Mutations at the interface of a nanobody designed against UPF0235 protein KDC27_10895

The starting design was a 115-residue nanobody (VHH) modelled against UPF0235 protein KDC27_10895 from an Acidobacteriota bacterium.

Target sequence: MGRITLRVQPGAAKRRVAGKVGEEWKIAVTAPPVDGKANQASIELVAAVCGTAKSSVTLIAGATARRKVFEVEGKTPEELEASFRAAGTSLR

Starting nanobody: QVQLVESGGGLVQAGGSLRLSCAASGFTSSDYPVAWYRQAPGKEREWVAAISFSGGSTKYADSVKGRFTISRDNAKNTVYLQMNSLKPEDTAVYYCYVVIAEEYWGQGTQVTVSA

Modelled complex:
Amino acid sequence: MGRITLRVQPGAAKRRVAGKVGEEWKIAVTAPPVDGKANQASIELVAAVCGTAKSSVTLIAGATARRKVFEVEGKTPEELEASFRAAGTSLR
Amino acid sequence: QVQLVESGGGLVQAGGSLRLSCAASGFTSSDYPVAWYRQAPGKEREWVAAISFSGGSTKYADSVKGRFTISRDNAKNTVYLQMNSLKPEDTAVYYCYVVIAEEYWGQGTQVTVSA
């Protein structure tokens, strides 16, 4: 199981992988930062970036913070970094 | 520009089969995970299946396991969803989905399963 720390921006216009802040990937979600909605939306985006089910992604730290730690079943840390690098590459 | 175009939907009787296609343009689909979602009238969009880079790993929602198969044809830059043993509860608009910096959705294709 691999872990990845992400910086999460709620309330954005579209879900996206927004590049790095320092050494950490930043993601944006459309859900507001209330009642765990941003956390759930983040889990869904992580699953999409990694090509897996949302049930394979667990938020293990940072439920109330901008920096959140996700654990992804069946992925190594290297695979997680590769997935976010691919998803974060602009085609233009 | 990134585009996803779904096709292959239609009306089918329960127990029947359909194959949906998601034709990708503006990017190489084998470089990204691609997912299928569906949305039934009055319900929230739900995840159905995903295929990883290179097509080696597939995942399915519990409600479709054993009946649906996601696959990829790299020569055609197309992702498929083979739907077998269809049930009325599979009735929905089906969308394909990818994240390349930002999220992209196809326009959707309607699947209607009659009793």

Numbering is sequential along each chain, not by an antibody scheme. The nanobody's CDR3 lay alongside target residues Lys14 to Val17, forming backbone hydrogen bonds and salt bridges, and also reached Leu45, Ala48, Val49, Ala87 and Leu91. CDR1, CDR2 and framework Trp47 covered the target's Cys50 to Ala53, where a helix ends in a loop, and Ser83 and Ala86 on another helix.

All structures were computed, and every binding outcome is a prediction drawn from the modelled interface, not a measurement. Each trial mutated the nanobody and was compared with the baseline, the best design up to that point.

Trial 1. Tyr32Ser replaced a CDR1 ring that rested on target Ala86. Against the baseline, the variant was predicted to bind more weakly. Serine kept no steady contact, probably being too short to reach the helix, and a new contact between nanobody Val2 and target Leu91 did not compensate.

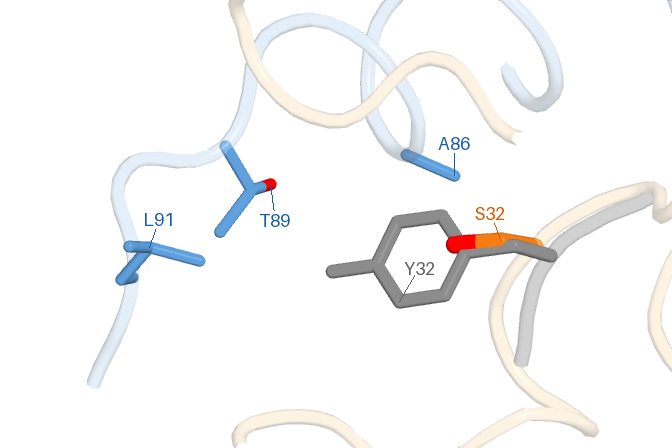
Tyr32Ser near target Ala86, Thr89 and Leu91, with the old side chain gray, the new one orange and target residues blue. Here and below, any dashes link polar atoms that lie close in one sampled model; some don't hold up in repeat predictions, and the text doesn't count them.

Trial 2. Ser52Lys altered a CDR2 residue that only grazed target Gly51. The predicted outcome was a large loss. No reliable bound arrangement emerged; a long, charged side chain may fit poorly so near the target's backbone and its Lys75.

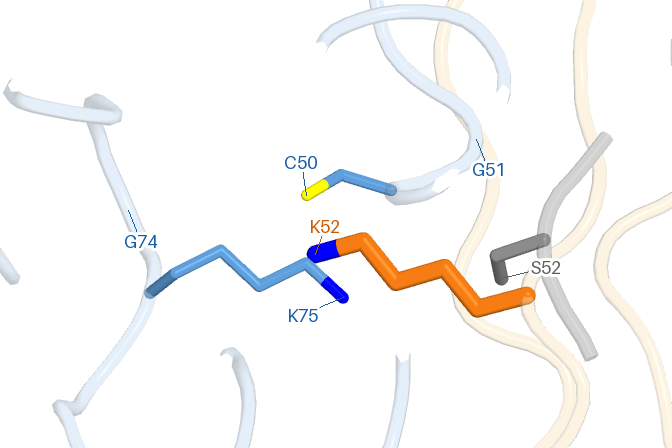
Ser52Lys near target Cys50, Gly51, Gly74 and Lys75.

Trial 3. Tyr32His/Ala101Gly changed the ring on target Ala86 and a CDR3 residue whose backbone hydrogen-bonded to target Val17 and Ala87. Predicted binding strength grew, and the variant became the baseline. His32 still lay against Ala86 and added a hydrogen bond to its backbone, while Gly101 retained both backbone bonds. The new bond or the smaller residue at 101 could have helped, but their effects were not separated.

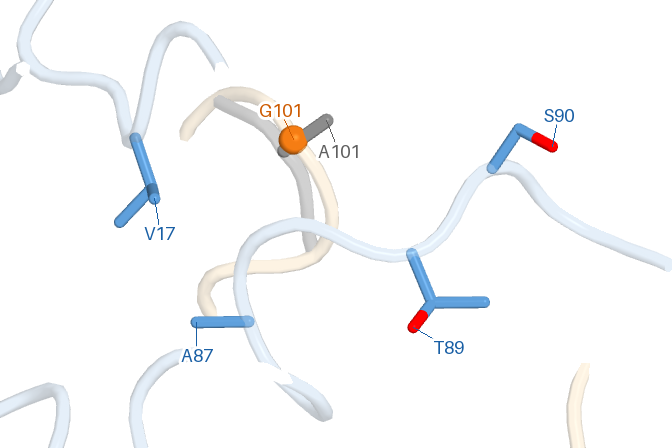
Ala101Gly near target Val17, Ala87, Thr89 and Ser90.

Trial 4. Lys59Gln removed the charge from a CDR2 side chain lying against target Thr52. This variant was predicted to bind less tightly than the baseline. Glutamine still touched Thr52, and nanobody Val99 gained contact with target Ala87, so the contacts did not explain the decline.

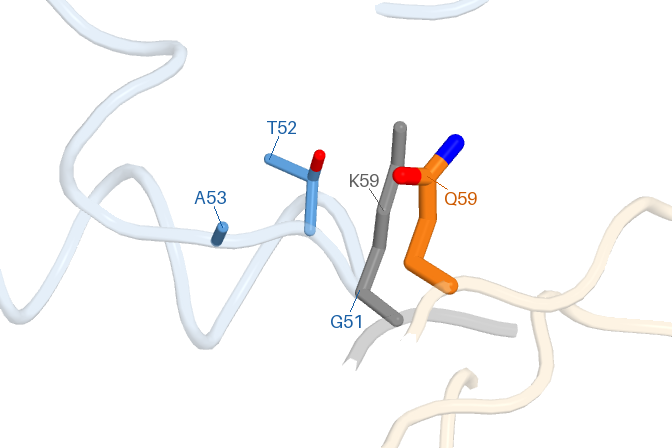
Lys59Gln near target Gly51, Thr52 and Ala53.

Trial 5. Glu103Pro replaced a CDR3 residue that engaged target Arg15 through packing, a salt bridge and a backbone hydrogen bond. Relative to the baseline, the prediction was a heavy loss. The complex could not be modelled with confidence. Proline has neither a charge nor an amide hydrogen and restricts the backbone, any of which could have disrupted the pairing.

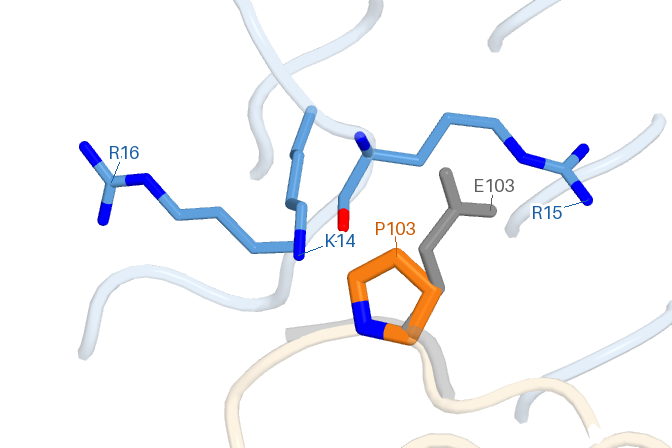
Glu103Pro laid onto the earlier design's pose, with target Lys14, Arg15 and Arg16.

Trial 6. Ser52Ala/Val99Ile changed a serine that brushed target Cys50, Gly51 and Lys75, and a CDR3 valine set against target Leu45. Computed binding strength persisted at about the same level, and the baseline was retained. Ile99 reached both Leu45 and Val49, but Ala52 made no steady contact and nanobody Glu103 lost its backbone bond to target Arg15. These changes may have offset one another.

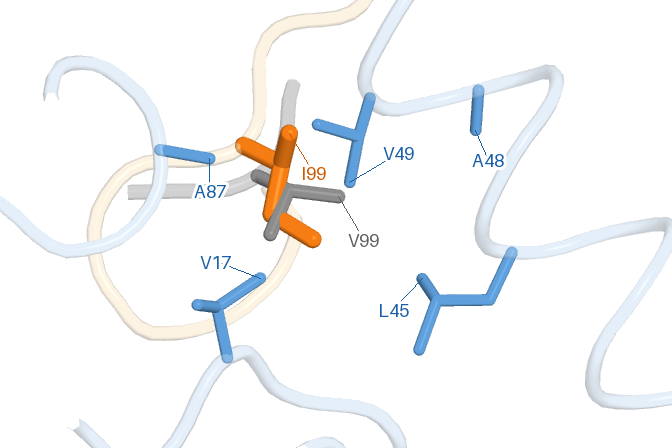
Val99Ile near target Val17, Leu45, Ala48, Val49 and Ala87.

Trial 7. Tyr97Phe/Gly101Asp altered a CDR3 tyrosine that hydrogen-bonded to target Arg15 and touched Ala48, along with the glycine bonded to target Val17 and Ala87. The variant was predicted to bind far more weakly. It had no dependable pose. Losing the hydroxyl or placing a charge at a close backbone contact could each have been responsible.

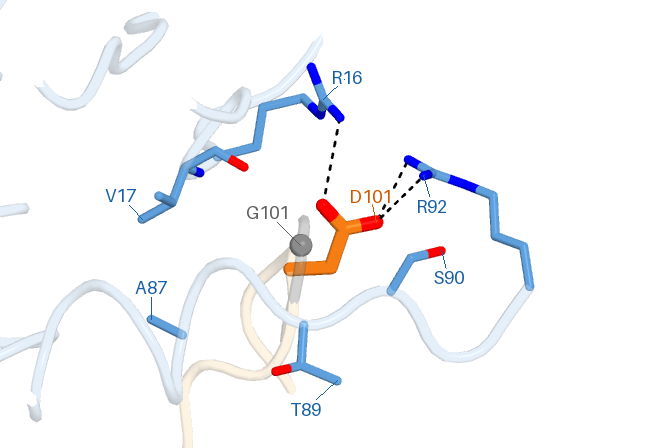
Gly101Asp near target Arg16, Val17, Ala87, Thr89, Ser90 and Arg92.

Trial 8. Val99Pro/Ile100Leu changed adjacent CDR3 residues in contact with target Leu45 and Leu91, respectively. The computed outcome was a large loss. The binding mode was again uncertain. Proline may have distorted the backbone leading into Gly101, although a contribution from leucine could not be excluded.

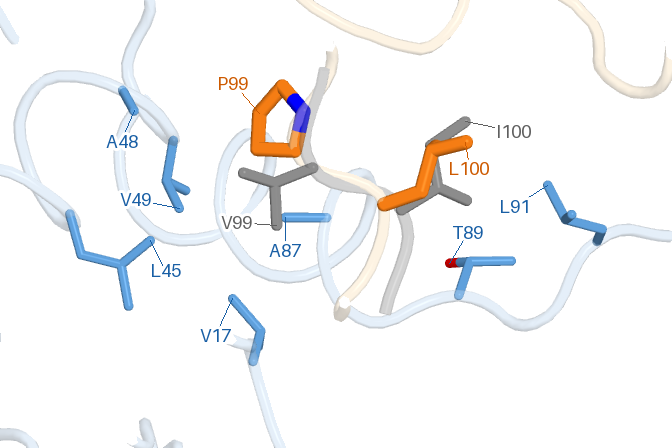
Val99Pro/Ile100Leu laid onto the earlier design's pose, with target residues including Leu45, Val49, Ala87 and Leu91.

Trial 9. Gly26Arg/Phe27Leu replaced two CDR1 residues that just reached target Leu91. Predicted binding strength held about steady, leaving the baseline in place. Leu27 remained marginal, Arg26 found no lasting partner, and nanobody Phe53 lost contact with target Ala82. Both mutated positions appeared peripheral to the interface.

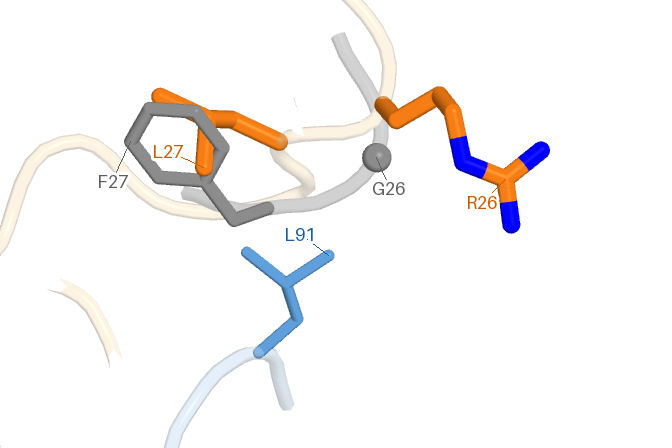
Gly26Arg/Phe27Leu near target Leu91.

Trial 10. Phe27Val shortened the side chain that skimmed target Leu91. Variant and baseline were predicted to bind about equally, and the mutation was not kept. Valine made no steady contact, suggesting that the slight touch on Leu91 had contributed little.

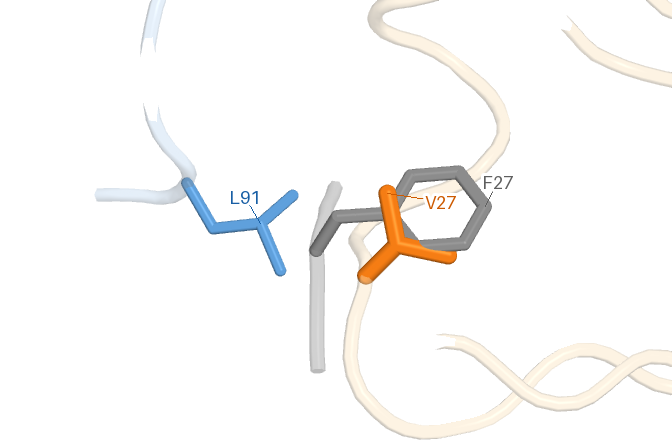
Phe27Val near target Leu91.

Trial 11. Lys59Tyr put an aromatic ring in place of the lysine on target Thr52. The predicted result was a large loss. Tyrosine contacted both Gly51 and Thr52, but nanobody Glu103 lost its backbone bond to target Arg15. With glutamine also unfavorable, this position may prefer lysine's charge or flexible reach to a broader contact.

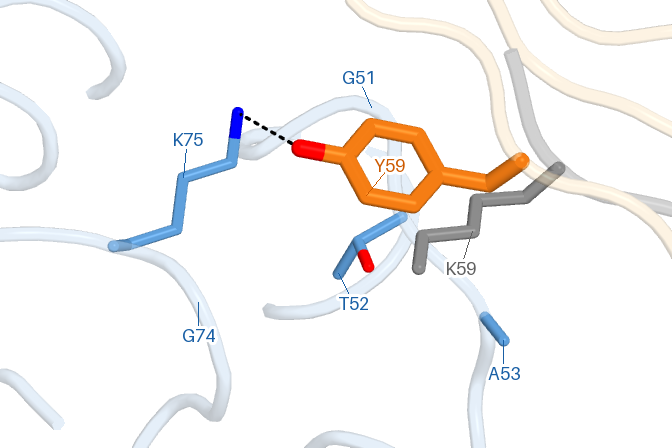
Lys59Tyr near target Gly51, Thr52, Ala53, Gly74 and Lys75.

Trial 12. Pro33Asn replaced a CDR1 proline resting on target Gly51. Predicted binding strength rose sharply, and the variant became the baseline. Asn33 hydrogen-bonded to the backbone of target Val49 and to Ser83, bridging two helices as proline could not, which probably drove the gain. Nanobody Trp47 picked up target Gly51, Val99 reached Ala87, and Lys59 moved from Thr52 to Lys75. Target Arg15 lost its hydrogen bonds to Tyr97 and the Glu103 backbone, so neither seemed indispensable.

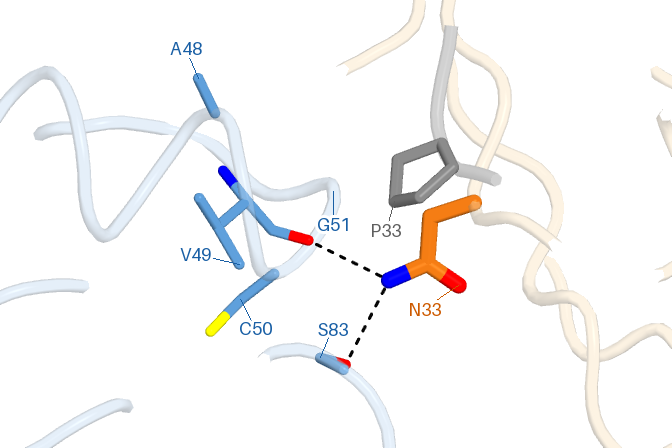
Pro33Asn near target Ala48, Val49, Cys50, Gly51 and Ser83.

Trial 13. Asp31Gln neutralized a CDR1 residue at the fringe of target Ala86. The variant was expected to bind about as well as the baseline, which was retained. Glutamine stayed equally marginal, suggesting that the charge mattered little. Nanobody Lys59 regained target Thr52, while Phe53 lost Ser83.

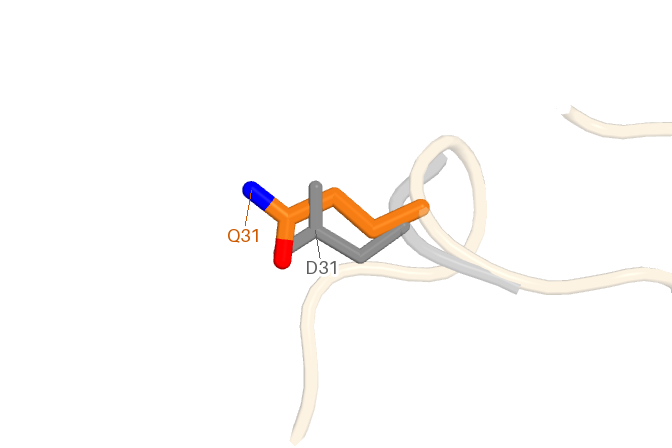
Asp31Gln, with no target residue close enough to be drawn.

Trial 14. Phe53Asn/Tyr97Ile removed a CDR2 ring spanning target Ala82, Ser83 and Ala86, and the CDR3 ring on target Ala48. The predicted outcome was a wash, and neither mutation was kept. Asn53 hydrogen-bonded to the Ala82 backbone, whereas Ile97 had no steady contact. Among other shifts, nanobody Ser54 reached target Glu79 and Lys59 left Lys75. Neither ring appeared essential, though a gain at one site may have masked a loss at the other.

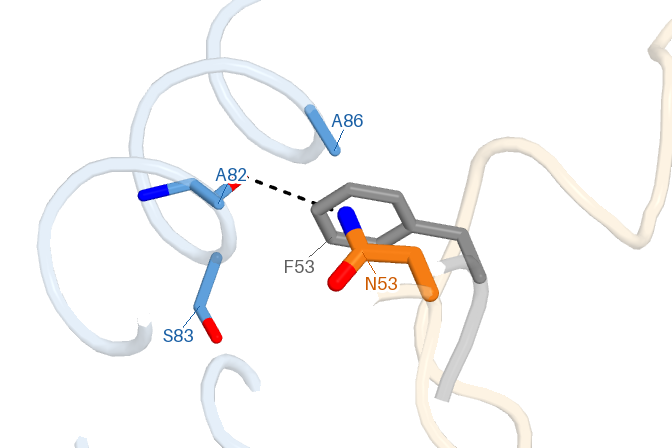
Phe53Asn near target Ala82, Ser83 and Ala86.

Trial 15. Asp31Ile made the residue at the edge of target Ala86 hydrophobic. Predicted binding strength shrank. Isoleucine still hardly reached Ala86, and nanobody Val2 gained contact with target Leu91. The contacts gave no clear cause, but the tolerance of glutamine suggested that this outlying position suits polar residues.

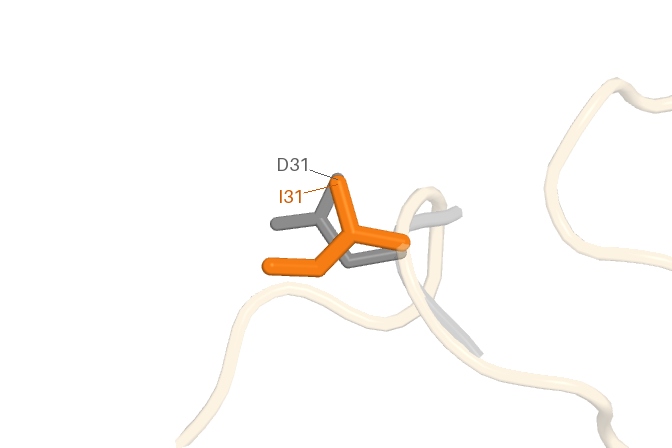
Asp31Ile, with no target residue close enough to be drawn.

Trial 16. Gly101Phe added a large ring to the residue whose backbone bonded to target Val17 and Ala87. The variant was predicted to bind more weakly than the baseline. Both bonds survived, and nanobody Lys59 and Tyr97 recovered their links to target Thr52 and Arg15. The ring itself gained no packing, so its bulk may have been a burden at this close approach.

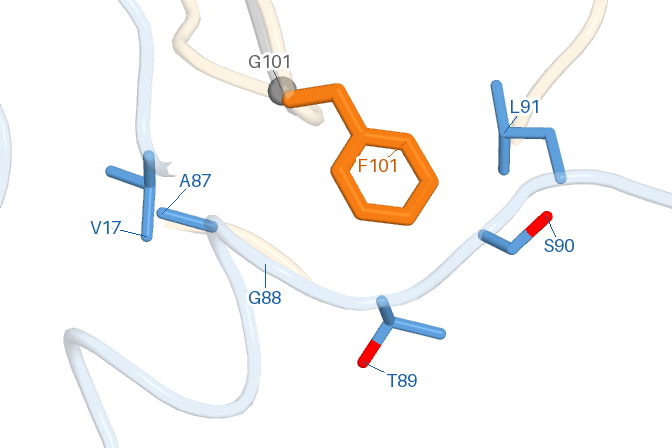
Gly101Phe near target Val17 and Ala87 to Leu91.

Trial 17. Phe53Leu substituted an aliphatic side chain for the ring across target Ala82, Ser83 and Ala86. The predicted outcome was a gain, and the variant became the baseline. Leu53 contacted only Ala82, while nanobody His32 settled against target Ala86 and Lys59 against Thr52. A smaller side chain may have let its neighbors seat better.

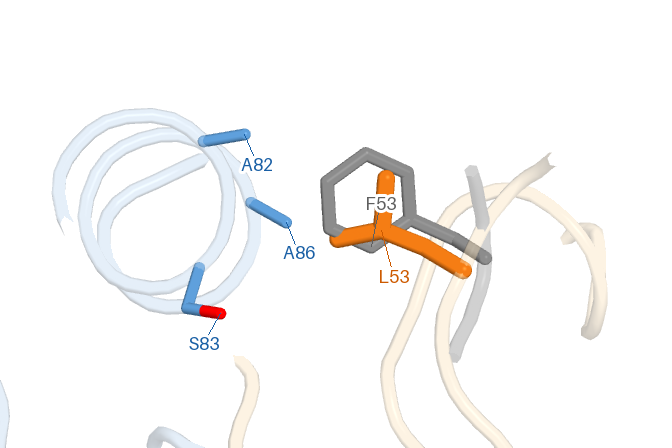
Phe53Leu near target Ala82, Ser83 and Ala86.

Trial 18. Ala50Val enlarged a CDR2 residue facing target Gly51. Computed binding strength fell. Valine still touched only Gly51. Nanobody Lys59 gained a hydrogen bond to target Thr52 but lost Lys75, and Glu102 reached Arg16. The branched side chain may have crowded the target's loop.

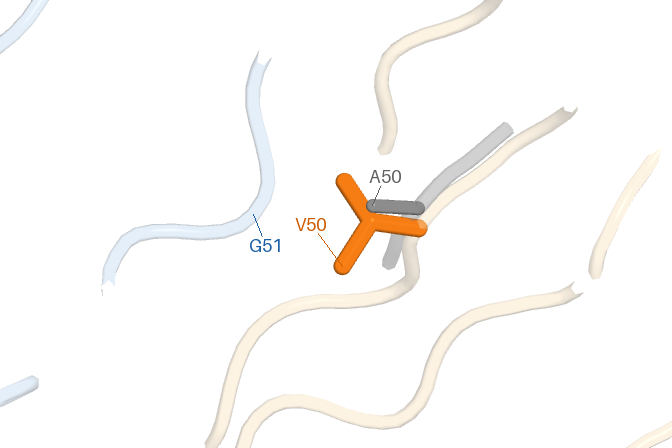
Ala50Val near target Gly51.

Trial 19. Phe27Lys placed a charge at the CDR1 position that grazed target Leu91. The variant was predicted to bind much more weakly. Lysine remained marginal, and shifts elsewhere, including the loss of nanobody Lys59's contact with target Lys75, did not account for so large an effect. Because leucine and valine had been tolerated, a nonpolar residue here may support the shape of CDR1.

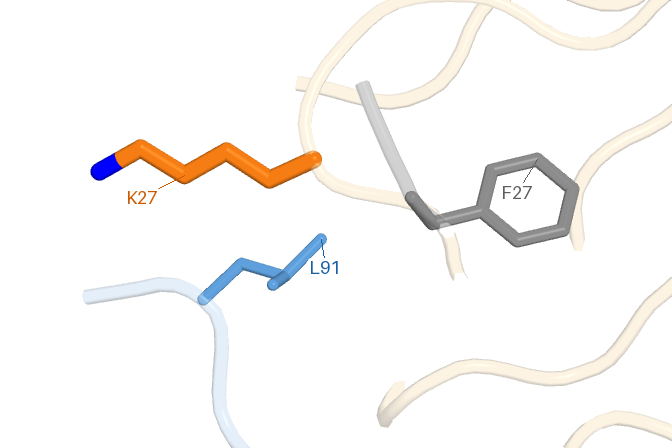
Phe27Lys near target Leu91.

The best design came from trial 17 and carried Tyr32His/Pro33Asn/Phe53Leu/Ala101Gly. It was predicted to bind far more tightly than the starting nanobody, with a confidently modelled interface.

Final nanobody: QVQLVESGGGLVQAGGSLRLSCAASGFTSSDHNVAWYRQAPGKEREWVAAISLSGGSTKYADSVKGRFTISRDNAKNTVYLQMNSLKPEDTAVYYCYVVIGEEYWGQGTQVTVSA

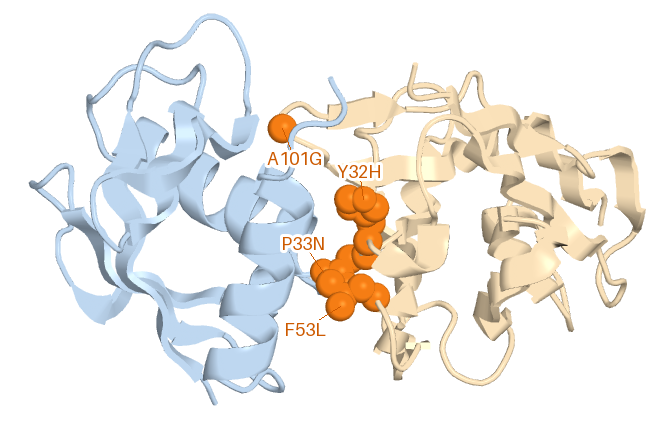
The whole final complex, with the target pale blue, the nanobody pale orange and side chains that differ from the start as orange spheres.

For this target, the predictions favored polar CDR1 side chains that hydrogen-bond to the helices: above all Asn33, bridging target Val49 and Ser83, and plausibly His32 on Ala86. In CDR2 they favored small residues at 50 and 52 near target Gly51, leucine at 53 on Ala82, and lysine at 59 on Thr52, with framework Trp47 covering the same loop. In CDR3, the best design used glycine at 101 for backbone bonds to target Val17 and Ala87, nonpolar Val99 and Ile100 against Val49, Ala87 and Leu91, and acidic Glu102 and Glu103 opposite Lys14 and Arg15. The predictions disfavored serine at 32, added bulk at 50, 52 or 101, glutamine or tyrosine at 59, isoleucine at 31, lysine at 27, and proline at 103 and probably 99.